# Designing a minibinder for bacterial V-type ATP synthase subunit F

Target sequence: MNTFDIAIVGPRDAVIGFKALGLRALDVTDSNKAVQALYDLKAETVKGEDGEERPKYAIIFIIESLARAIPENDYRKLAAAALPAIIALPGPSGTTGFGITRLGQIVEKAIGSNILKAT

Starting binder sequence: SPSRKLSAKELRKAVAKLLAIIVEVMEAGKDGEGKEEKLAEIEDLAERIGISPKKARKLVAAFLDWIESN

This is the structural model for those sequences.
């Protein structure tokens, strides 16, 4: 069965729990490597039920501190297609006790647009 | 028609709705009331998008564990 996958990009501390549960995880701490990781994940395709190429991932999560460092031109290119949806998450080093509220705000903004930067 | 593929805009909106319901589960926590109903809704929506229900449940579990670690 050809289904969409889900990926997460960020430092080991942020991604290891997701990897342990079977999500595609990329251990990245550097913003230049984060941009490359996003392009690499976006470029991954699978054959759909009709034999046509489609994105492998429906959702790519990226830790917010890395997402903020992405140049605007790369944001526009990465966000050009409807999928994968690229969603910034608060990281463990940046938690203030408002992580759930901030995630909700990011998701709420993403409902209105197909862009990386929800904050 | 209900059997037709979702458009790109419909897929993006469905993914956002899926994430919104996951946030609701996170806000309620591991012991929150109505969790199983929301998980069922997550699974149904994931199927419509083309994300396996098993993968969607794993995502919820990962977020719940993440909250408890922070």

All structures and effects described here come from computational prediction, and none has been confirmed by experiment.

## Along binder helices 1 and 3

Q: Trial 1 reverses a charge in binder helix 1 with K13E. What happens?

A: Predicted affinity stays about the same. Neither lysine nor glutamate makes a steady contact with the target, which probably explains why the sign of the charge matters little in this pose. The starting binder remains the parent sequence, the one on which the next substitution is made.

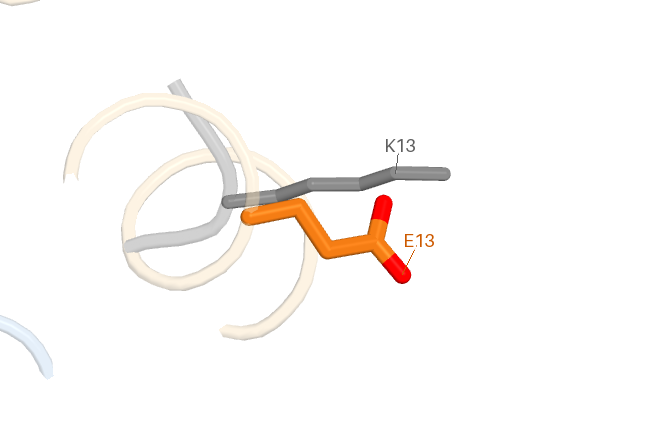
Binder substitution K13E, with the old side chain gray and the new one orange; target residues, blue in close-ups, are too distant to appear here. Here and below, any dashes link polar atoms that lie close in one sampled model; the discussion ignores those that don't recur across predictions.

Q: Trial 2 makes the substitution I67L in binder helix 3. Does side-chain branching matter here?

A: The predicted effect is neutral. Both isomers rest against target I100, suggesting that either shape can supply this hydrophobic contact. The parent sequence keeps I67.

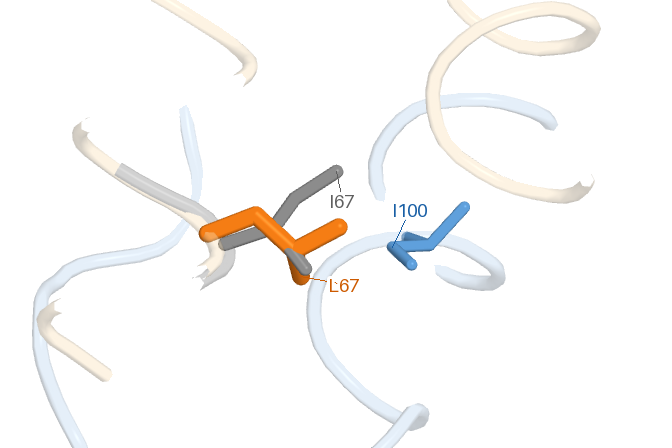
Binder substitution I67L beside target I100.

Q: Trial 3 puts an aromatic ring into helix 1 with L19F. How does the binder fare?

A: Predicted affinity falls. Binder L19 sits against target F61, I87 and V107. Phenylalanine keeps the contact with F61 but trades the other two for target I106. Elsewhere, binder A16 leaves target I111, and binder K55 loses its hydrogen bond to the backbone of target G22. The ring is hydrophobic, but its larger, flatter shape seems to fit poorly, so L19 stays.

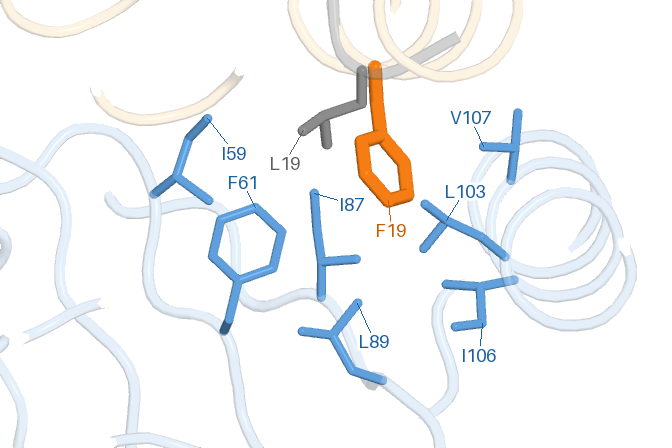
Binder substitution L19F among target residues including F61, I87, I106 and V107.

Q: Trial 4 replaces an acidic residue in helix 1 through E27Y. What follows?

A: The substitution is predicted to impair binding. Tyrosine lies against target I100, just as glutamate does, and binder K55 gains a contact with target L23. These contacts do not explain the decline. E27 is retained.

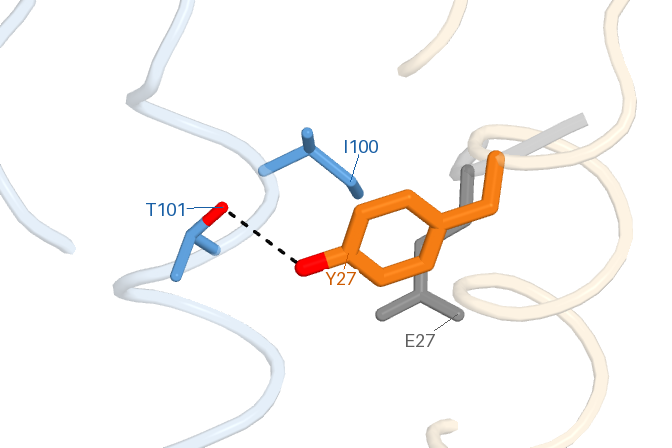
Binder substitution E27Y near target I100 and T101.

## Helix 3 and the target surface around L21

Q: Trial 5 lengthens a side chain in helix 3 with A62Q. What is the effect?

A: Predicted affinity rises. Alanine reaches only target F18, whereas glutamine extends across target G17, F18 and L21. Although its tip is polar, glutamine has methylene groups that can cover a nonpolar surface, and this wider coverage plausibly accounts for the gain.

Other contacts adjust too. Binder L11 meets target F4, binder V23 meets target V107, binder K55 moves from target I6 to L23, and binder F63 leaves target L103. A62Q joins the parent sequence.

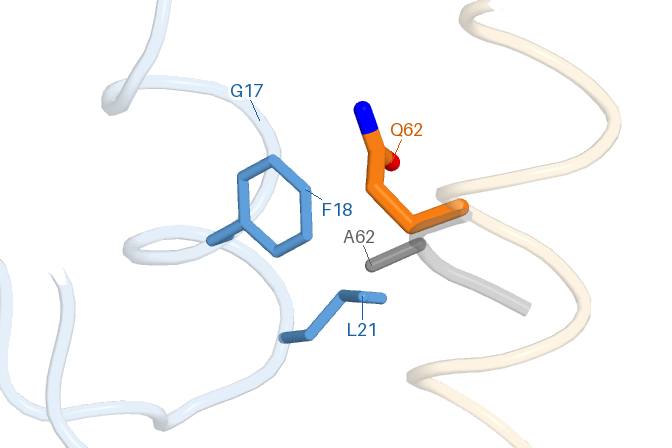
Binder substitution A62Q with target G17, F18 and L21.

Q: Trial 6 exchanges one positive residue for another in helix 3. What does K55R do?

A: Its predicted effect is negative. Arginine preserves the salt bridge with target D5 and the contact with target L23, but lacks lysine's hydrogen bond to the backbone of target G22. New contacts from binder R12 to target I115 and from binder M26 to target I100 do not compensate. Lysine's compact charged tip may suit this site better, and K55 stays.

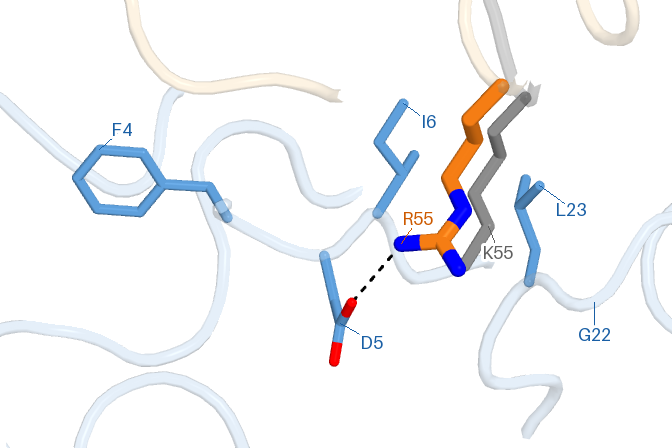
Binder substitution K55R near target residues including D5, G22 and L23.

## The start of helix 1 and the loop before helix 3

Q: Trial 7 shortens a helix 1 side chain with V15A. How does the design respond?

A: Predicted affinity falls sharply. Binder V15 normally rests on I59 in a target strand. With alanine, the binder cannot be placed reliably, so there are no new contacts to interpret. The likely cause is the loss of valine's hydrophobic bulk, and the parent sequence keeps V15.

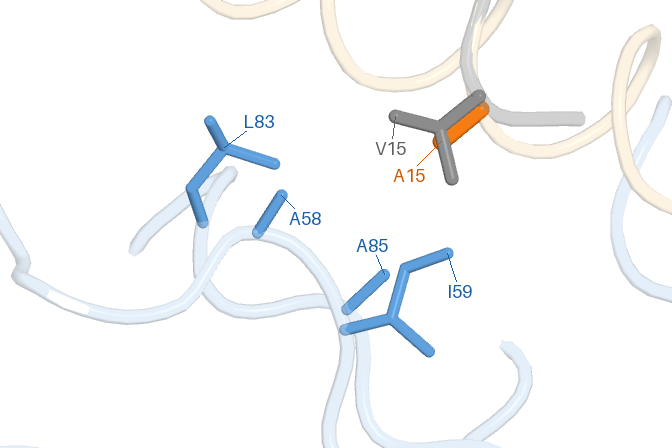
Binder substitution V15A with target A58, I59, L83 and A85.

Q: Trial 8 removes a hydroxyl group from the binder loop with S52A. Does it make a difference?

A: Predicted binding is essentially unchanged. Serine has no consistent partner on the target, and alanine only grazes target N2, so little appears to be lost or gained. The substitution is not carried forward.

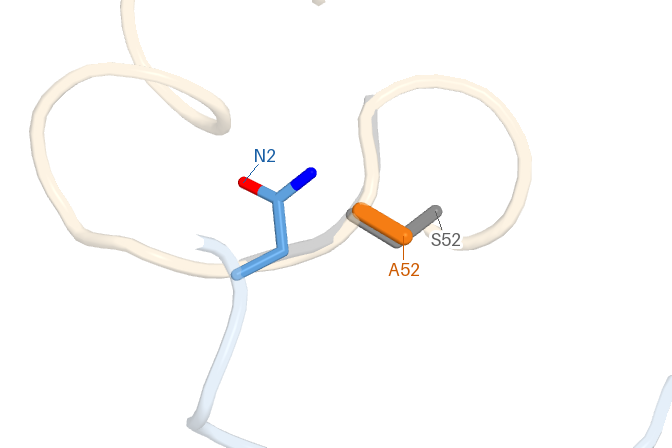
Binder substitution S52A beside target N2.

Q: Trial 9 introduces proline into helix 1 with A8P. What is the result?

A: Predicted affinity holds roughly level. Both residues make only glancing contact with target A82. Proline often disrupts the middle of a helix, but this position lies near the start, where it is generally easier to accommodate. The parent sequence retains A8.

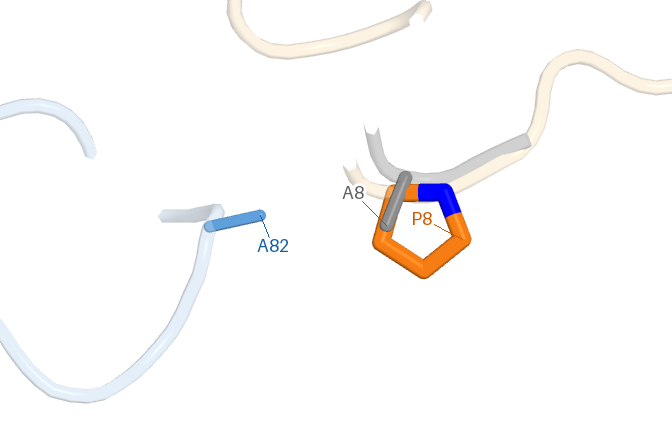
Binder substitution A8P beside target A82.

## Contacts with target F18, L21 and the strands

Q: Trial 10 returns to binder position 62 with Q62Y. How does tyrosine compare with glutamine?

A: The two are predicted to bind about equally well. Tyrosine covers the same target residues, G17, F18 and L21. Binder K55 gains packing against target G22, while binder K58 and W66 lose target L21 and L89, respectively. Since such different side chains perform alike, reach probably matters more here than a particular functional group. Q62 stays.

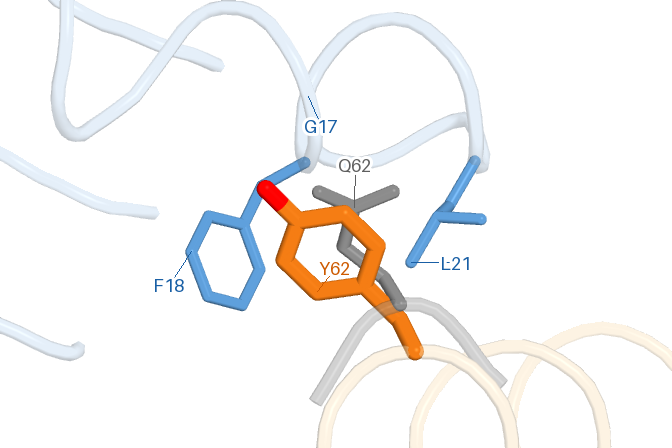
Binder substitution Q62Y with target G17, F18 and L21.

Q: Trial 11 places a small polar residue in helix 1 with V15S. What happens?

A: The predicted effect is strongly negative. Serine gives up valine's contact with target I59 and merely brushes target L83. Binder L19 also loses target F61, and binder Q62 loses target G17. Together with V15A, this suggests that the site needs more nonpolar volume than either small residue provides. V15 remains.

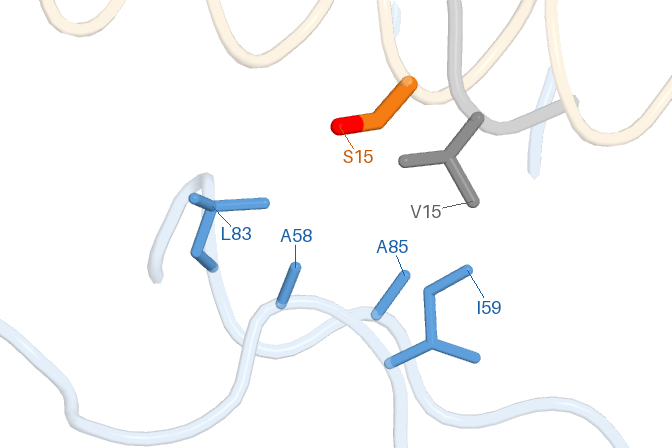
Binder substitution V15S with target A58, I59, L83 and A85.

Q: Trial 12 swaps a charged residue in helix 3 for a hydrophobic one. What comes of K58V?

A: Predicted affinity falls. Valine still touches target L21, as lysine does, but contacts change elsewhere. Binder I51 loses target I6, binder I67 loses target I100, and binder K55 gains target I6 while losing its hydrogen bond to the target G22 backbone. Valine branches close to the backbone and is less favorable in helices, so it may disturb how helix 3 sits. K58 is kept.

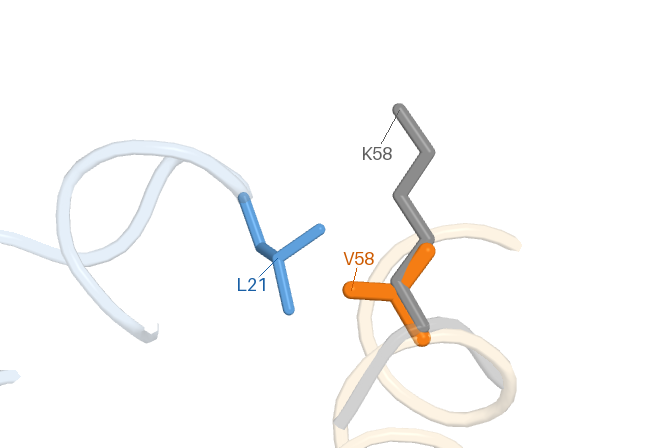
Binder substitution K58V beside target L21.

Q: Trial 13 adds a positive charge to helix 3 with L59R. How does the binder fare?

A: The substitution is predicted to impair binding severely. Binder L59 nestles against the aromatic rings of target F18 and F61, while the arginine variant yields no trustworthy bound arrangement. Burying a long, charged side chain in this nonpolar setting is probably too costly. L59 stays.

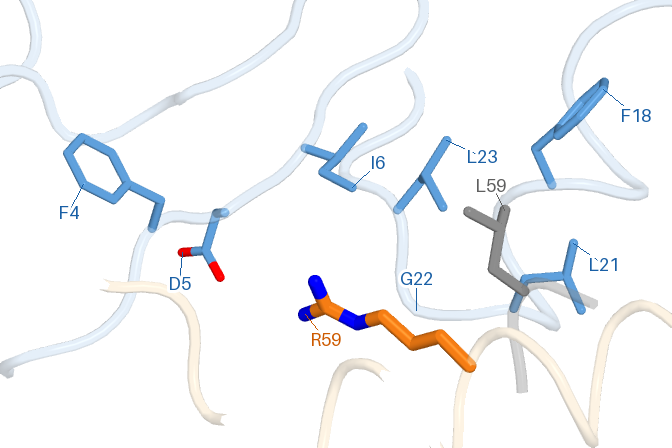
Binder substitution L59R among target residues including I6, F18, L21 and L23.

Q: Trial 14 tries a smaller, more polar residue in helix 1 with L19T. What is its effect?

A: Predicted affinity falls. In the current parent sequence, binder L19 touches target I59, F61 and I87, and threonine fails to reach F61. Binder V15 moves from target I59 to L83, and binder L11 and V23 lose target F4 and V107, respectively. New contacts from binder A16 to target V107 and from binder M26 to target L89 do not make up the difference. With both threonine and phenylalanine faring worse, leucine's size and shape appear well matched to the site, and it is retained.

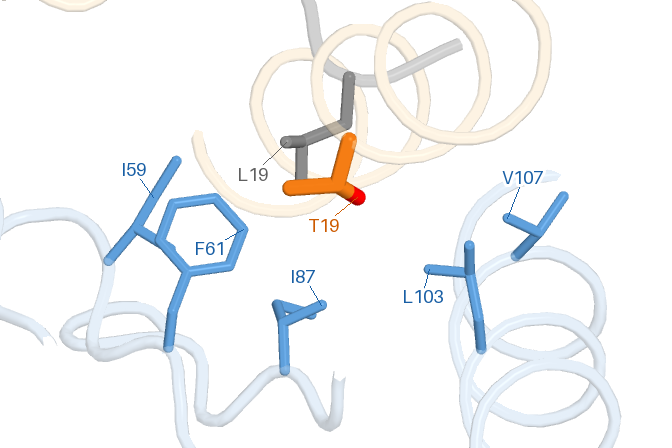
Binder substitution L19T with target I59, F61, I87, L103 and V107.

## Helix 3 and the target loop around P90

Q: Trial 15 adds a hydroxyl group to a ring in helix 3 with F63Y. What follows?

A: The substitution is predicted to improve binding. Binder F63 touches target F18, F61 and L89. Tyrosine keeps F18 and L89, gives up F61 and forms a hydrogen bond to the backbone of target P90. Its hydroxyl can donate to a backbone carbonyl, which phenylalanine cannot do.

The binder also shifts on the target. Binder K13 now meets target A110 and I111, and binder V15 adds target L83. Binder V23 loses target V107, binder M26 loses target L103, and binder K55 no longer bonds to the target G22 backbone. The gain may therefore reflect both the new hydrogen bond and the new pose. F63Y joins A62Q in the parent sequence.

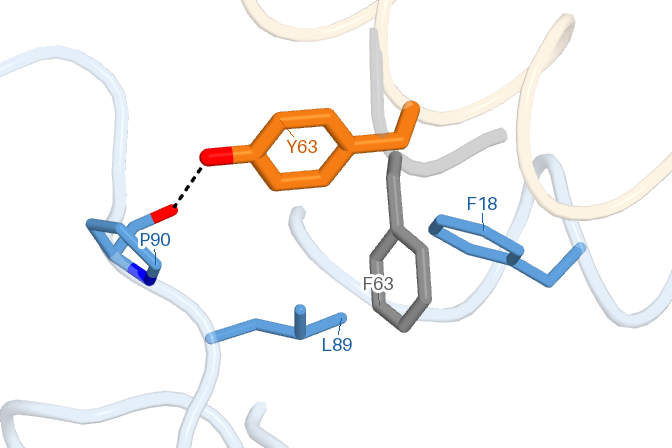
Binder substitution F63Y with target F18, L89 and P90, the old binder being overlaid on the new pose.

Q: Trial 16 makes I67L again, now on the updated parent sequence. What does it do here?

A: Predicted affinity falls steeply. Binder I67 now lies against target G91 and P92, and leucine keeps only P92. Binder L19 loses target F61, and binder I51 trades target F4 for I59. Binder R12 gains target A110 and binder K55 recovers its bond to the target G22 backbone, without offsetting the losses.

The same substitution was neutral in trial 2, when this position faced target I100. Branching seems to matter more against the target loop, showing how tolerance for a substitution can depend on the rest of the design. I67 stays.

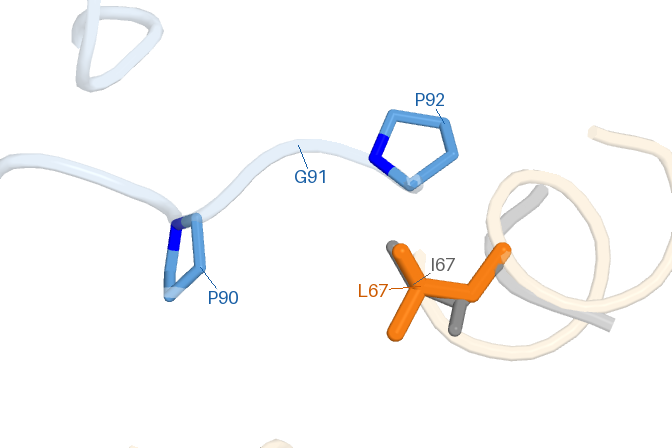
Binder substitution I67L with target P90, G91 and P92.

## The whole interface

The best design overall carries A62Q and F63Y. It has higher predicted affinity than the starting binder, and its interface is modelled with confidence.

Final binder sequence: SPSRKLSAKELRKAVAKLLAIIVEVMEAGKDGEGKEEKLAEIEDLAERIGISPKKARKLVAQYLDWIESN

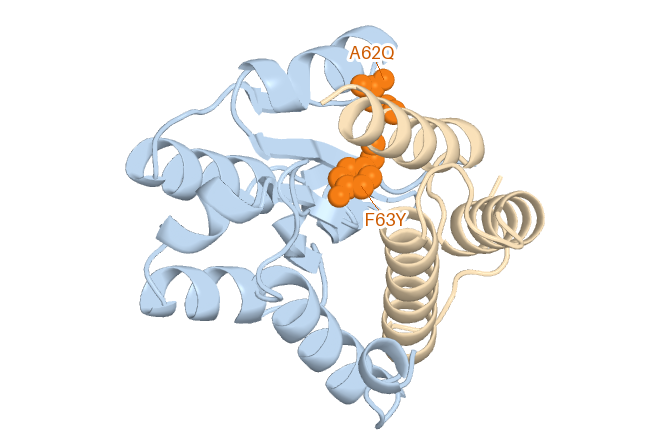
The final complex, with the target pale blue, the binder pale orange and the substituted side chains Q62 and Y63 as orange spheres.

The predictions favor a binder with closely fitted hydrophobic side chains at its center: V15 against target I59 and L83, L19 against target I59, F61 and I87, and L59 against target F18 and F61. They disfavor alanine or serine at binder position 15, phenylalanine or threonine at 19, and arginine at 59.

Along binder helix 3, they favor a residue at 62 long enough to span target G17, F18 and L21, with glutamine and tyrosine serving about equally. Tyrosine is preferred at binder position 63, where it combines aromatic packing with a hydrogen bond to the target P90 backbone. In that pose, binder position 67 is best left as isoleucine against target G91 and P92.

Around this center, the predictions prefer lysine to arginine at binder position 55, opposite target D5, lysine to valine at 58, and glutamate to tyrosine at 27. Added hydrophobicity alone does not reliably raise predicted affinity. The favored side chains are those whose length, branching and polar groups suit the target surface they face.